# Side-chain swaps in a minibinder against TonB

The target is the energy transducer TonB from Telluribacter.

Target sequence: MKRQLMLLLALAGLWTMAGTPAAYAQSEEKIYTEVDKSPEFPGGVRAMYEYLARNIQYPTMAARNKVQGKVMTTFVVGEDGTIRDITVKSGVNKEVDQEAVRVIKRMPKWVPGELQGQRVAVQYNLPINFQVE

Starting binder sequence: DRIERAFELFLKINSEIQEIRDAGDTEAAREFFEGYEELLALFRKGSDDEAFLRELRAYRDEVLAYKRRRAQ

Predicted starting complex, target first:
């Protein structure tokens, strides 16, 4: 077998790997609002409210002044269960809203949502009712 | 929804105990937080009926009564 034929075969193998375009890395993630299975706090809704009750520190001045109401939060639960893009859509005041965001940031990974058997990123709405009366 | 009602009572109780702590009564606050943790454990196990909500309200009233006595 001639040495030049073996060299051409080796080079052909290398060229096929080098030709892969980087365009595969530029796919944009779709974020869903309607899915077959909603994302879930680990252990379910009861576990989520226990987490909130255990971890919320009612801001001292807000409690003293009886500042209360519902903080309407929204965030993305990724395909891997991570939380990101936390936003307050309707707030109470700065201190209460910051506390709501703080406890959401510290949540464990969620069970991701599913659409047609696939894990997907889902926008989740979580109202948190800060009440002292 | 009983779960949300229980959560709201837990927040109220927690805030009242924190006020005891912030006033410098750290031993009373610690003892009240121990009872608070026991109630959270029952909630985690599935307690949320009207009897449990009455127990939460009674605990709230106990904390408030302590605060009134201390404020005198």
């Amino acid at each position: 077998m001639k040495r030049q034929l073996m060299l051409l075969l080796a080079l052909a193998g290398l060229w096929t790997m080098a030709g892969t375009p980087a365009a595969y890395a530029q796919s944009e993630e779709k974020i869903y609002t309607e899915v077959d299975k909603s994302p879930e706090f680990p252990g379910g809704v009861r576990a989520m409210y226990e987490y909130l009750a255990r971890n919320i520190q009612y801001p001292t001045m807000a409690a003293r002044n009886k500042v209360q109401g519902k903080v309407m939060t929204t965030f993305v639960v990724g395909e891997d269960g991570t939380i990101r893009d936390i936003t307050v859509k309707s707030g109470v005041n700065k201190e209460v809203d910051q506390e709501a965001v703080r406890v959401i940031k510290r949540m464990p990974k969620w069970v991701p949502g599913e659409l047609q058997g696939q894990r997907v990123a889902v926008q989740y709405n979580l109202p948190i009712n800060f009440q002292v009366e | 929804d009983r779960i949300e009602r229980a959560f709201e009572l837990f927040l109220k109780i927690n805030s009242e105990i924190q006020e005891i702590r912030d006033a410098g009564d750290t031993e009373a606050a610690r003892e009240f937080f121990e009872g608070y943790e026991e109630l959270l454990a029952l909630f985690r196990k599935g307690s949320d009926d009207e009897a449990f909500l009455r127990e939460l309200r009674a605990y709230r009233d106990e904390v408030l009564a302590y605060k009134r006595r201390r404020a005198q």

All structures and binding effects described here, however plausible, come from computation rather than measurement.

## Trial 1: E4Y, F7M, Y36W

With E4Y, F7M and Y36W, predicted affinity falls sharply against the template, meaning the best binder so far, here the starting design. In the template, binder Phe7 lies against the target's Tyr49, Leu52, Ala53, Ile56 and Ile128. Binder Glu4 hydrogen-bonds to target Tyr49, and binder Tyr36 to the backbone of target Ala53. The variant has no reliable placement. Flexible methionine may cover that hydrophobic patch poorly, but any of the swaps could be responsible.

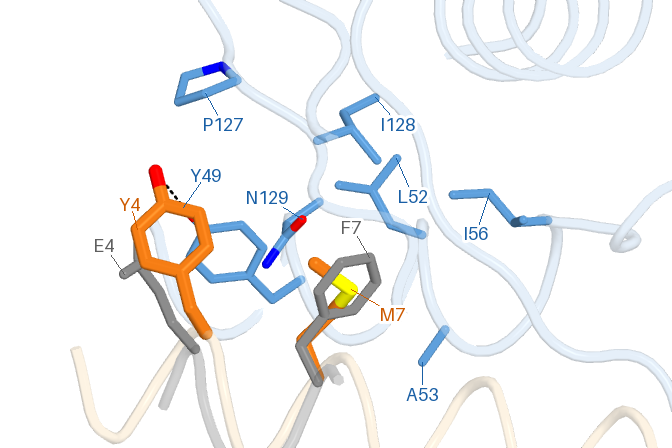
Binder swaps F7M and E4Y near target Tyr49, Ile56 and Ile128, with old side chains gray, new ones orange and target residues blue. The close-ups each come from a single predicted structure, whose polar contacts are dashed; a bond that most other predictions lack is treated as absent in the text.

## Trial 2: F7D, F43Y

The pair F7D and F43Y is strongly disfavored by the calculation, which finds no convincing bound arrangement. Aspartate puts a charge where Phe7 meets nonpolar target side chains, a likely desolvation cost. Tyrosine adds a hydroxyl to binder Phe43, which rests on target Arg46, Tyr49 and Glu50; its share of the loss is unknown.

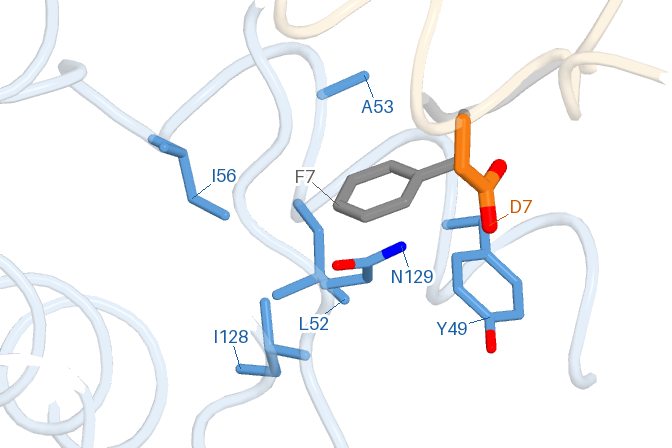
F7D, laid onto the earlier design's pose, near target Tyr49, Leu52, Ile56 and Ile128.

## Trial 3: Q18S, Y36I, G46E

Together, Q18S, Y36I and G46E underperform in silico. Isoleucine cannot make binder Tyr36's hydrogen bond to the target Ala53 backbone, though binder Asn14 picks one up. Ser18 gives up glutamine's faint contact with target Ile56, Gln57 and Tyr58. Binder Glu46 only grazes target Arg46, whose salt bridge shifts from binder Asp48 to Asp49. Losing the tyrosine is one plausible cause.

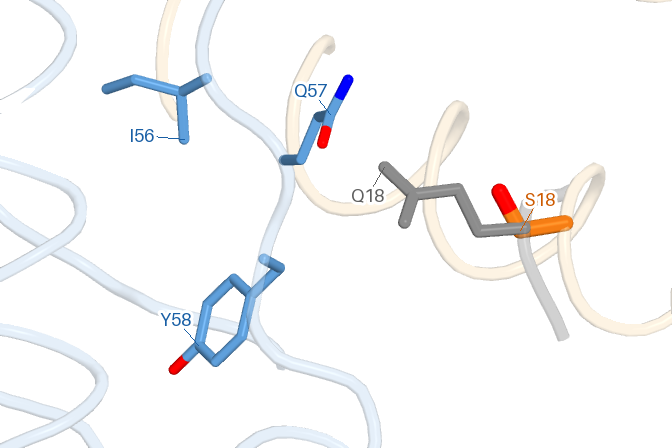
Q18S beside target Ile56, Gln57 and Tyr58.

## Trial 4: F10L, F43Y, D48G

Predicted affinity falls with F10L, F43Y and D48G. Binder Leu10 still touches target Ala53. Tyr43 keeps the backbone hydrogen bond to target Arg46 but stops packing against it, while glycine removes the binder loop's salt bridge to the same arginine. A weaker hold on Arg46 may explain the result, though binder Phe7 also slips off target Ile56.

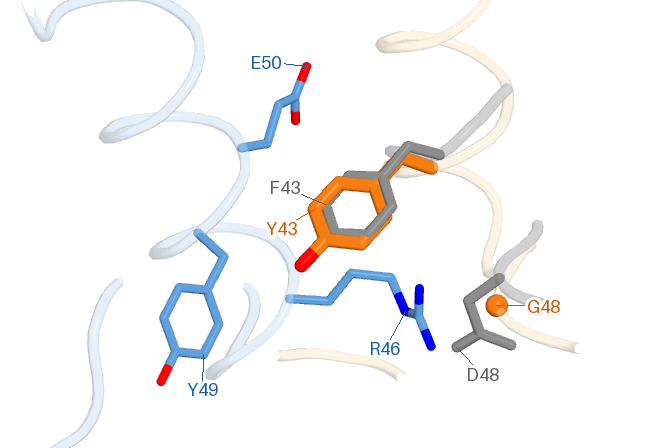
F43Y and D48G near target Arg46, Tyr49 and Glu50.

## Trial 5: L11R, D48E

The calculation disfavors L11R with D48E. Binder Glu48 preserves the salt bridge to target Arg46. Where binder Leu11 touches target Ile56, arginine also reaches Ala53 and Tyr58 and hydrogen-bonds to the Gln131 backbone. However, binder Phe7 leaves target Ile128, and binder Phe10 leaves target Ala53. The long side chain may win its contacts at its neighbors' expense.

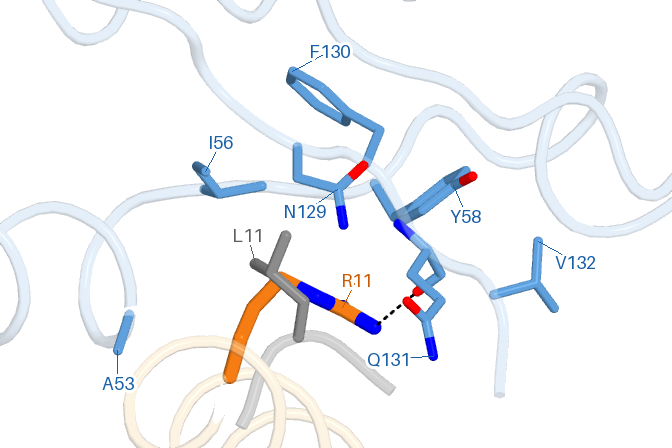
L11R among target Ala53, Ile56, Tyr58 and Gln131.

## Trial 6: F7I, L11Y, G46E

Combining F7I, L11Y and G46E brings a large fall in predicted affinity. No dependable pose emerges, so the new contacts cannot be read. Binder Phe7 and Leu11, a helical turn apart, share target Ile56 in the template. Shrinking one while enlarging the other may spoil their joint fit.

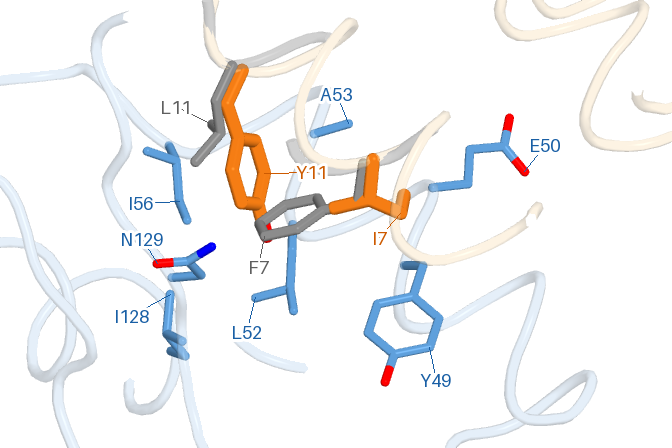
F7I and L11Y near target Tyr49, Ala53, Ile56 and Ile128.

## Trial 7: L11I, F43I

L11I and F43I underperform in silico by a wide margin. Binder Ile11 keeps target Ile56 and adds Tyr58 and Phe130, while binder Ile43 retains its backbone hydrogen bond but no longer packs on target Arg46. The contacts do not account for so large a drop. Both new residues are beta-branched, which generally suits helices less well.

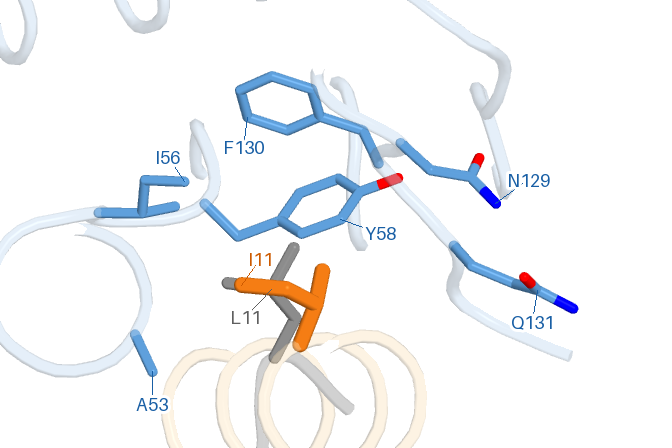
L11I beside target Ile56, Tyr58 and Phe130.

## Trial 8: E37D, L40N, D48W

Predicted affinity drops steeply with E37D, L40N and D48W, and the binder's position becomes uncertain. In the template, binder Glu37 pairs with target Arg54, Leu40 packs against that arginine, and Asp48 pairs with target Arg46. The swaps shorten one acid, remove the other and make the leucine site polar, probably weakening the hold on both arginines.

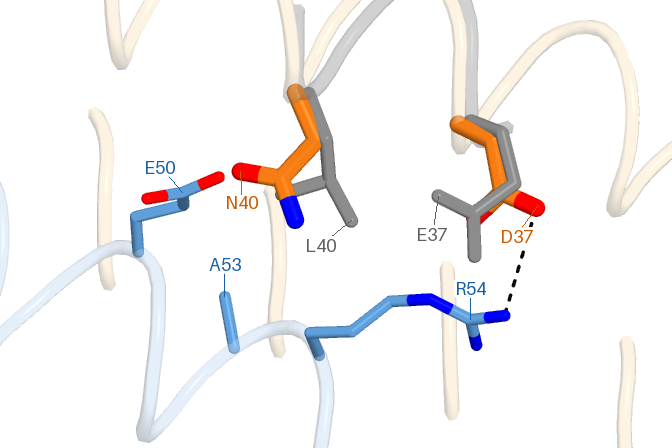
L40N and E37D near target Glu50, Ala53 and Arg54.

## Trial 9: I3K, E37K

The lysine swaps I3K and E37K are heavily disfavored by the calculation. Binder Lys3 still rests on target Arg46 and Tyr49, as isoleucine does, but brings positive charge close to the arginine. Binder Lys37 forfeits the salt bridge and hardly reaches target Arg54. Charge mismatch is the likely explanation.

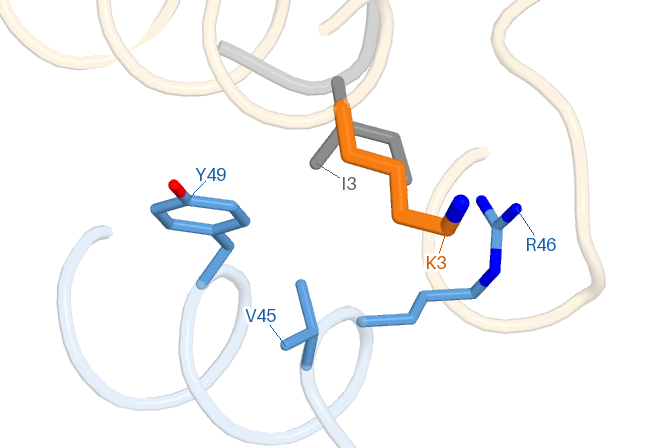
I3K beside target Val45, Arg46 and Tyr49.

## Trial 10: E8N, E37W

With E8N and E37W, the binder underperforms in silico. Binder Asn8 maintains the hydrogen bond to target Asn129. Trp37 lies against target Arg54 in place of the salt bridge, and binder Phe7 loses target Ile56 and Ile128. Aromatic packing may be a poor substitute for the ion pair, although neither swap is isolated.

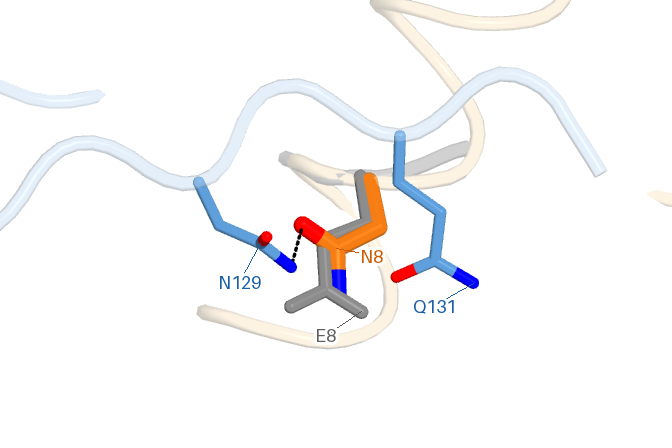
E8N near target Asn129 and Gln131.

## Trial 11: E16Q, Q18R, L42E

Predicted affinity rises with E16Q, Q18R and L42E, and this design becomes the template. Binder Arg18 packs on target Gln57, which glutamine only brushes. Binder Gln16 comes into light contact with target Val132, and Glu42 makes no lasting contact. Binder Lys12 trades its hydrogen bond to the target Val132 backbone for packing on Gln131 and Glu133. Arginine's reach and reduced negative charge near target Glu133 could both help, but the credit belongs to the set.

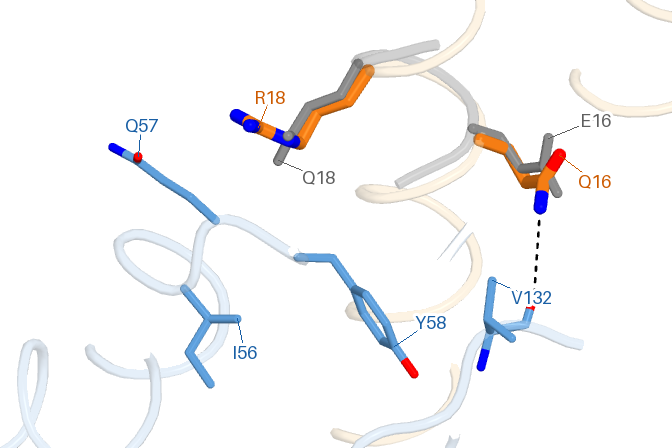
Q18R and E16Q near target Gln57, Tyr58 and Val132.

## Trial 12: D22E, R60K

The conservative swaps D22E and R60K outperform the template in silico and are carried forward. Binder Asp22 hydrogen-bonds to target Thr60, whereas the longer glutamate packs against it. Binder position 60 has no stable target contact either way. Binder Asn14 gains a hydrogen bond to the target Tyr58 backbone, which may outweigh binder Lys67 approaching the like-charged target Lys66.

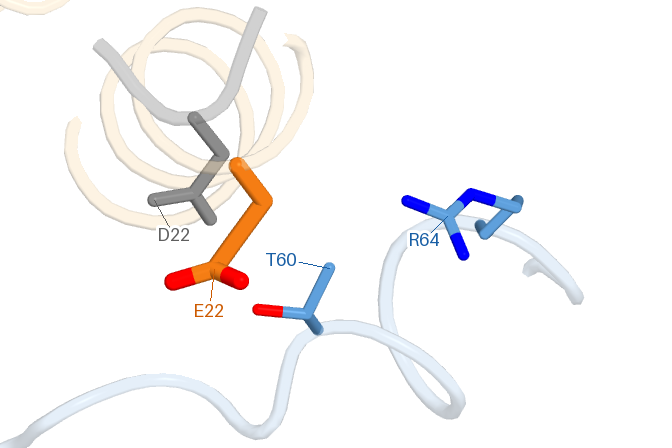
D22E beside target Thr60 and Arg64.

## Trial 13: E4I, S15T

E4I and S15T leave predicted affinity essentially unchanged, so the template stays. Binder Ile4 packs on target Tyr49 without glutamate's hydrogen bond, suggesting that bond is dispensable. Binder Thr15 rests on target Tyr58 just as serine does.

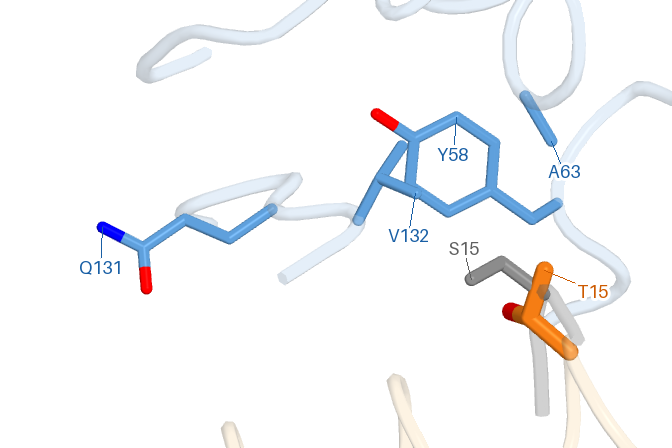
S15T near target Tyr58, Ala63, Gln131 and Val132.

## Trial 14: L11V, E22K

For L11V and E22K, predicted affinity falls. Binder Leu11 touches target Ile56 and Phe130 in this template; the shorter valine meets Tyr58, Phe130 and Gln131 but loses Ile56. Binder Lys22 still packs on target Thr60, with its charge reversed. Either poorer hydrophobic fit or positive charge near a basic target helix could be the cause.

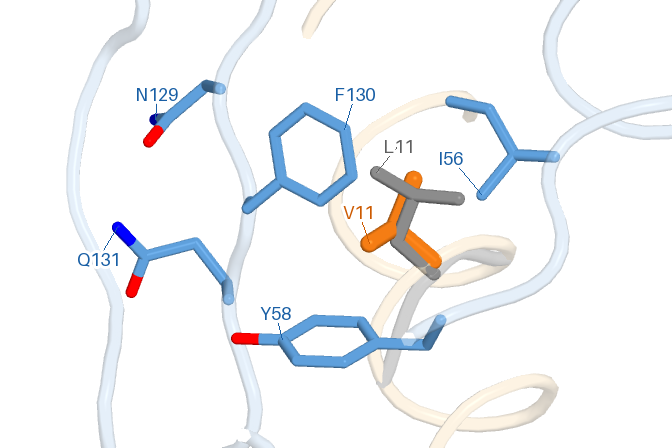
L11V among target Ile56, Tyr58, Phe130 and Gln131.

## Trial 15: D1S, S15T, R21A

The calculation is about indifferent to D1S, S15T and R21A, which are not kept. Binder positions 1 and 21 make no persistent target contact before or after, and Thr15 again sits on target Tyr58. Binder Asn14 loses its hydrogen bonds to the target backbone while Glu22 gains one to target Thr60, suggesting some freedom in this polar network.

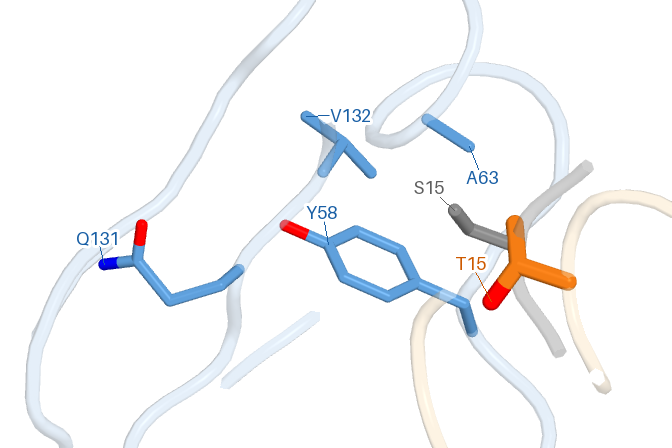
S15T with target Tyr58, Ala63, Gln131 and Val132.

## Trial 16: F7L, R68M

F7L with R68M is disfavored by the calculation. Binder Leu7 keeps target Tyr49, Leu52 and Ala53 but falls short of Ile56 and Ile128. Methionine at binder position 68 abandons arginine's salt bridge to target Glu133. Either loss could matter.

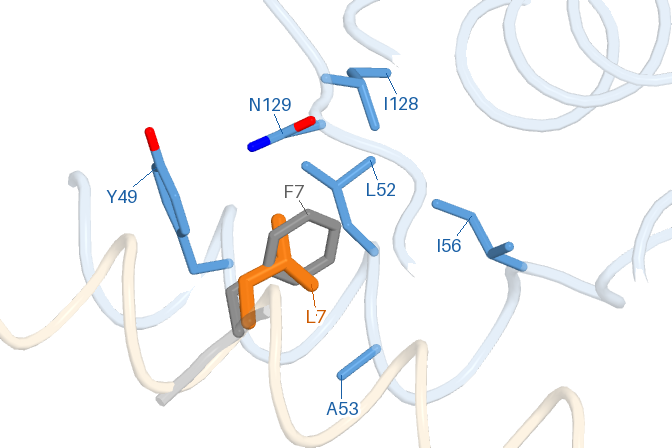
F7L near target Tyr49, Leu52, Ala53, Ile56 and Ile128.

## The resulting design

The best design comes from trial 12. It carries E16Q, Q18R, D22E, L42E and R60K, and outperforms the start in silico with a confidently modelled interface.

Its sequence: DRIERAFELFLKINSQIREIREAGDTEAAREFFEGYEELLAEFRKGSDDEAFLRELRAYKDEVLAYKRRRAQ

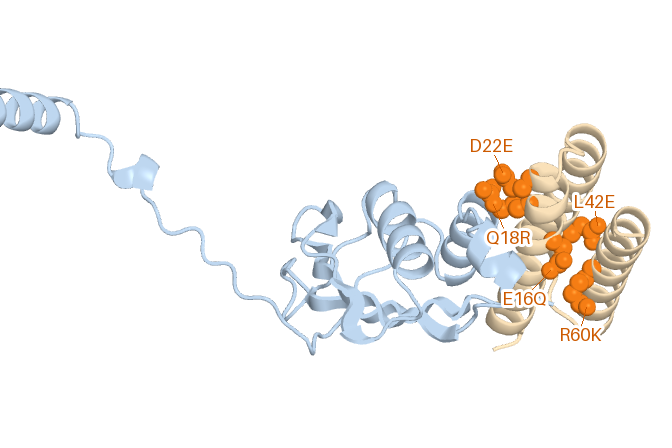
The whole final complex, with the target pale blue, the binder pale orange and side chains that differ from the start as orange spheres.

## What the predictions favor against TonB

The predictions favor a hydrophobic center: phenylalanine at binder position 7, spanning target Tyr49, Leu52, Ala53, Ile56 and Ile128, with Leu11 against target Ile56 and Phe130. Binder Ile3 and Phe43 cover target Arg46 and Tyr49, and binder Phe10, Tyr36 and Leu40 gather around target Ala53. Every variant replacing Phe7, Leu11, Tyr36 or Phe43 fares worse, although always alongside other swaps.

Around that center, the calculation prefers complementary charges: binder Glu37 with target Arg54, Asp48 with target Arg46, and Arg68 with target Glu133. The gains accompany longer polar side chains at binder positions 18 and 22, facing the target from Gln57 to Thr60. Binder positions 1, 4, 15 and 21 tolerate the swaps of trials 13 and 15.

The predictions argue against a smaller or charged residue at binder position 7, lysines facing the target's arginines, and extra contacts that displace existing hydrophobic packing.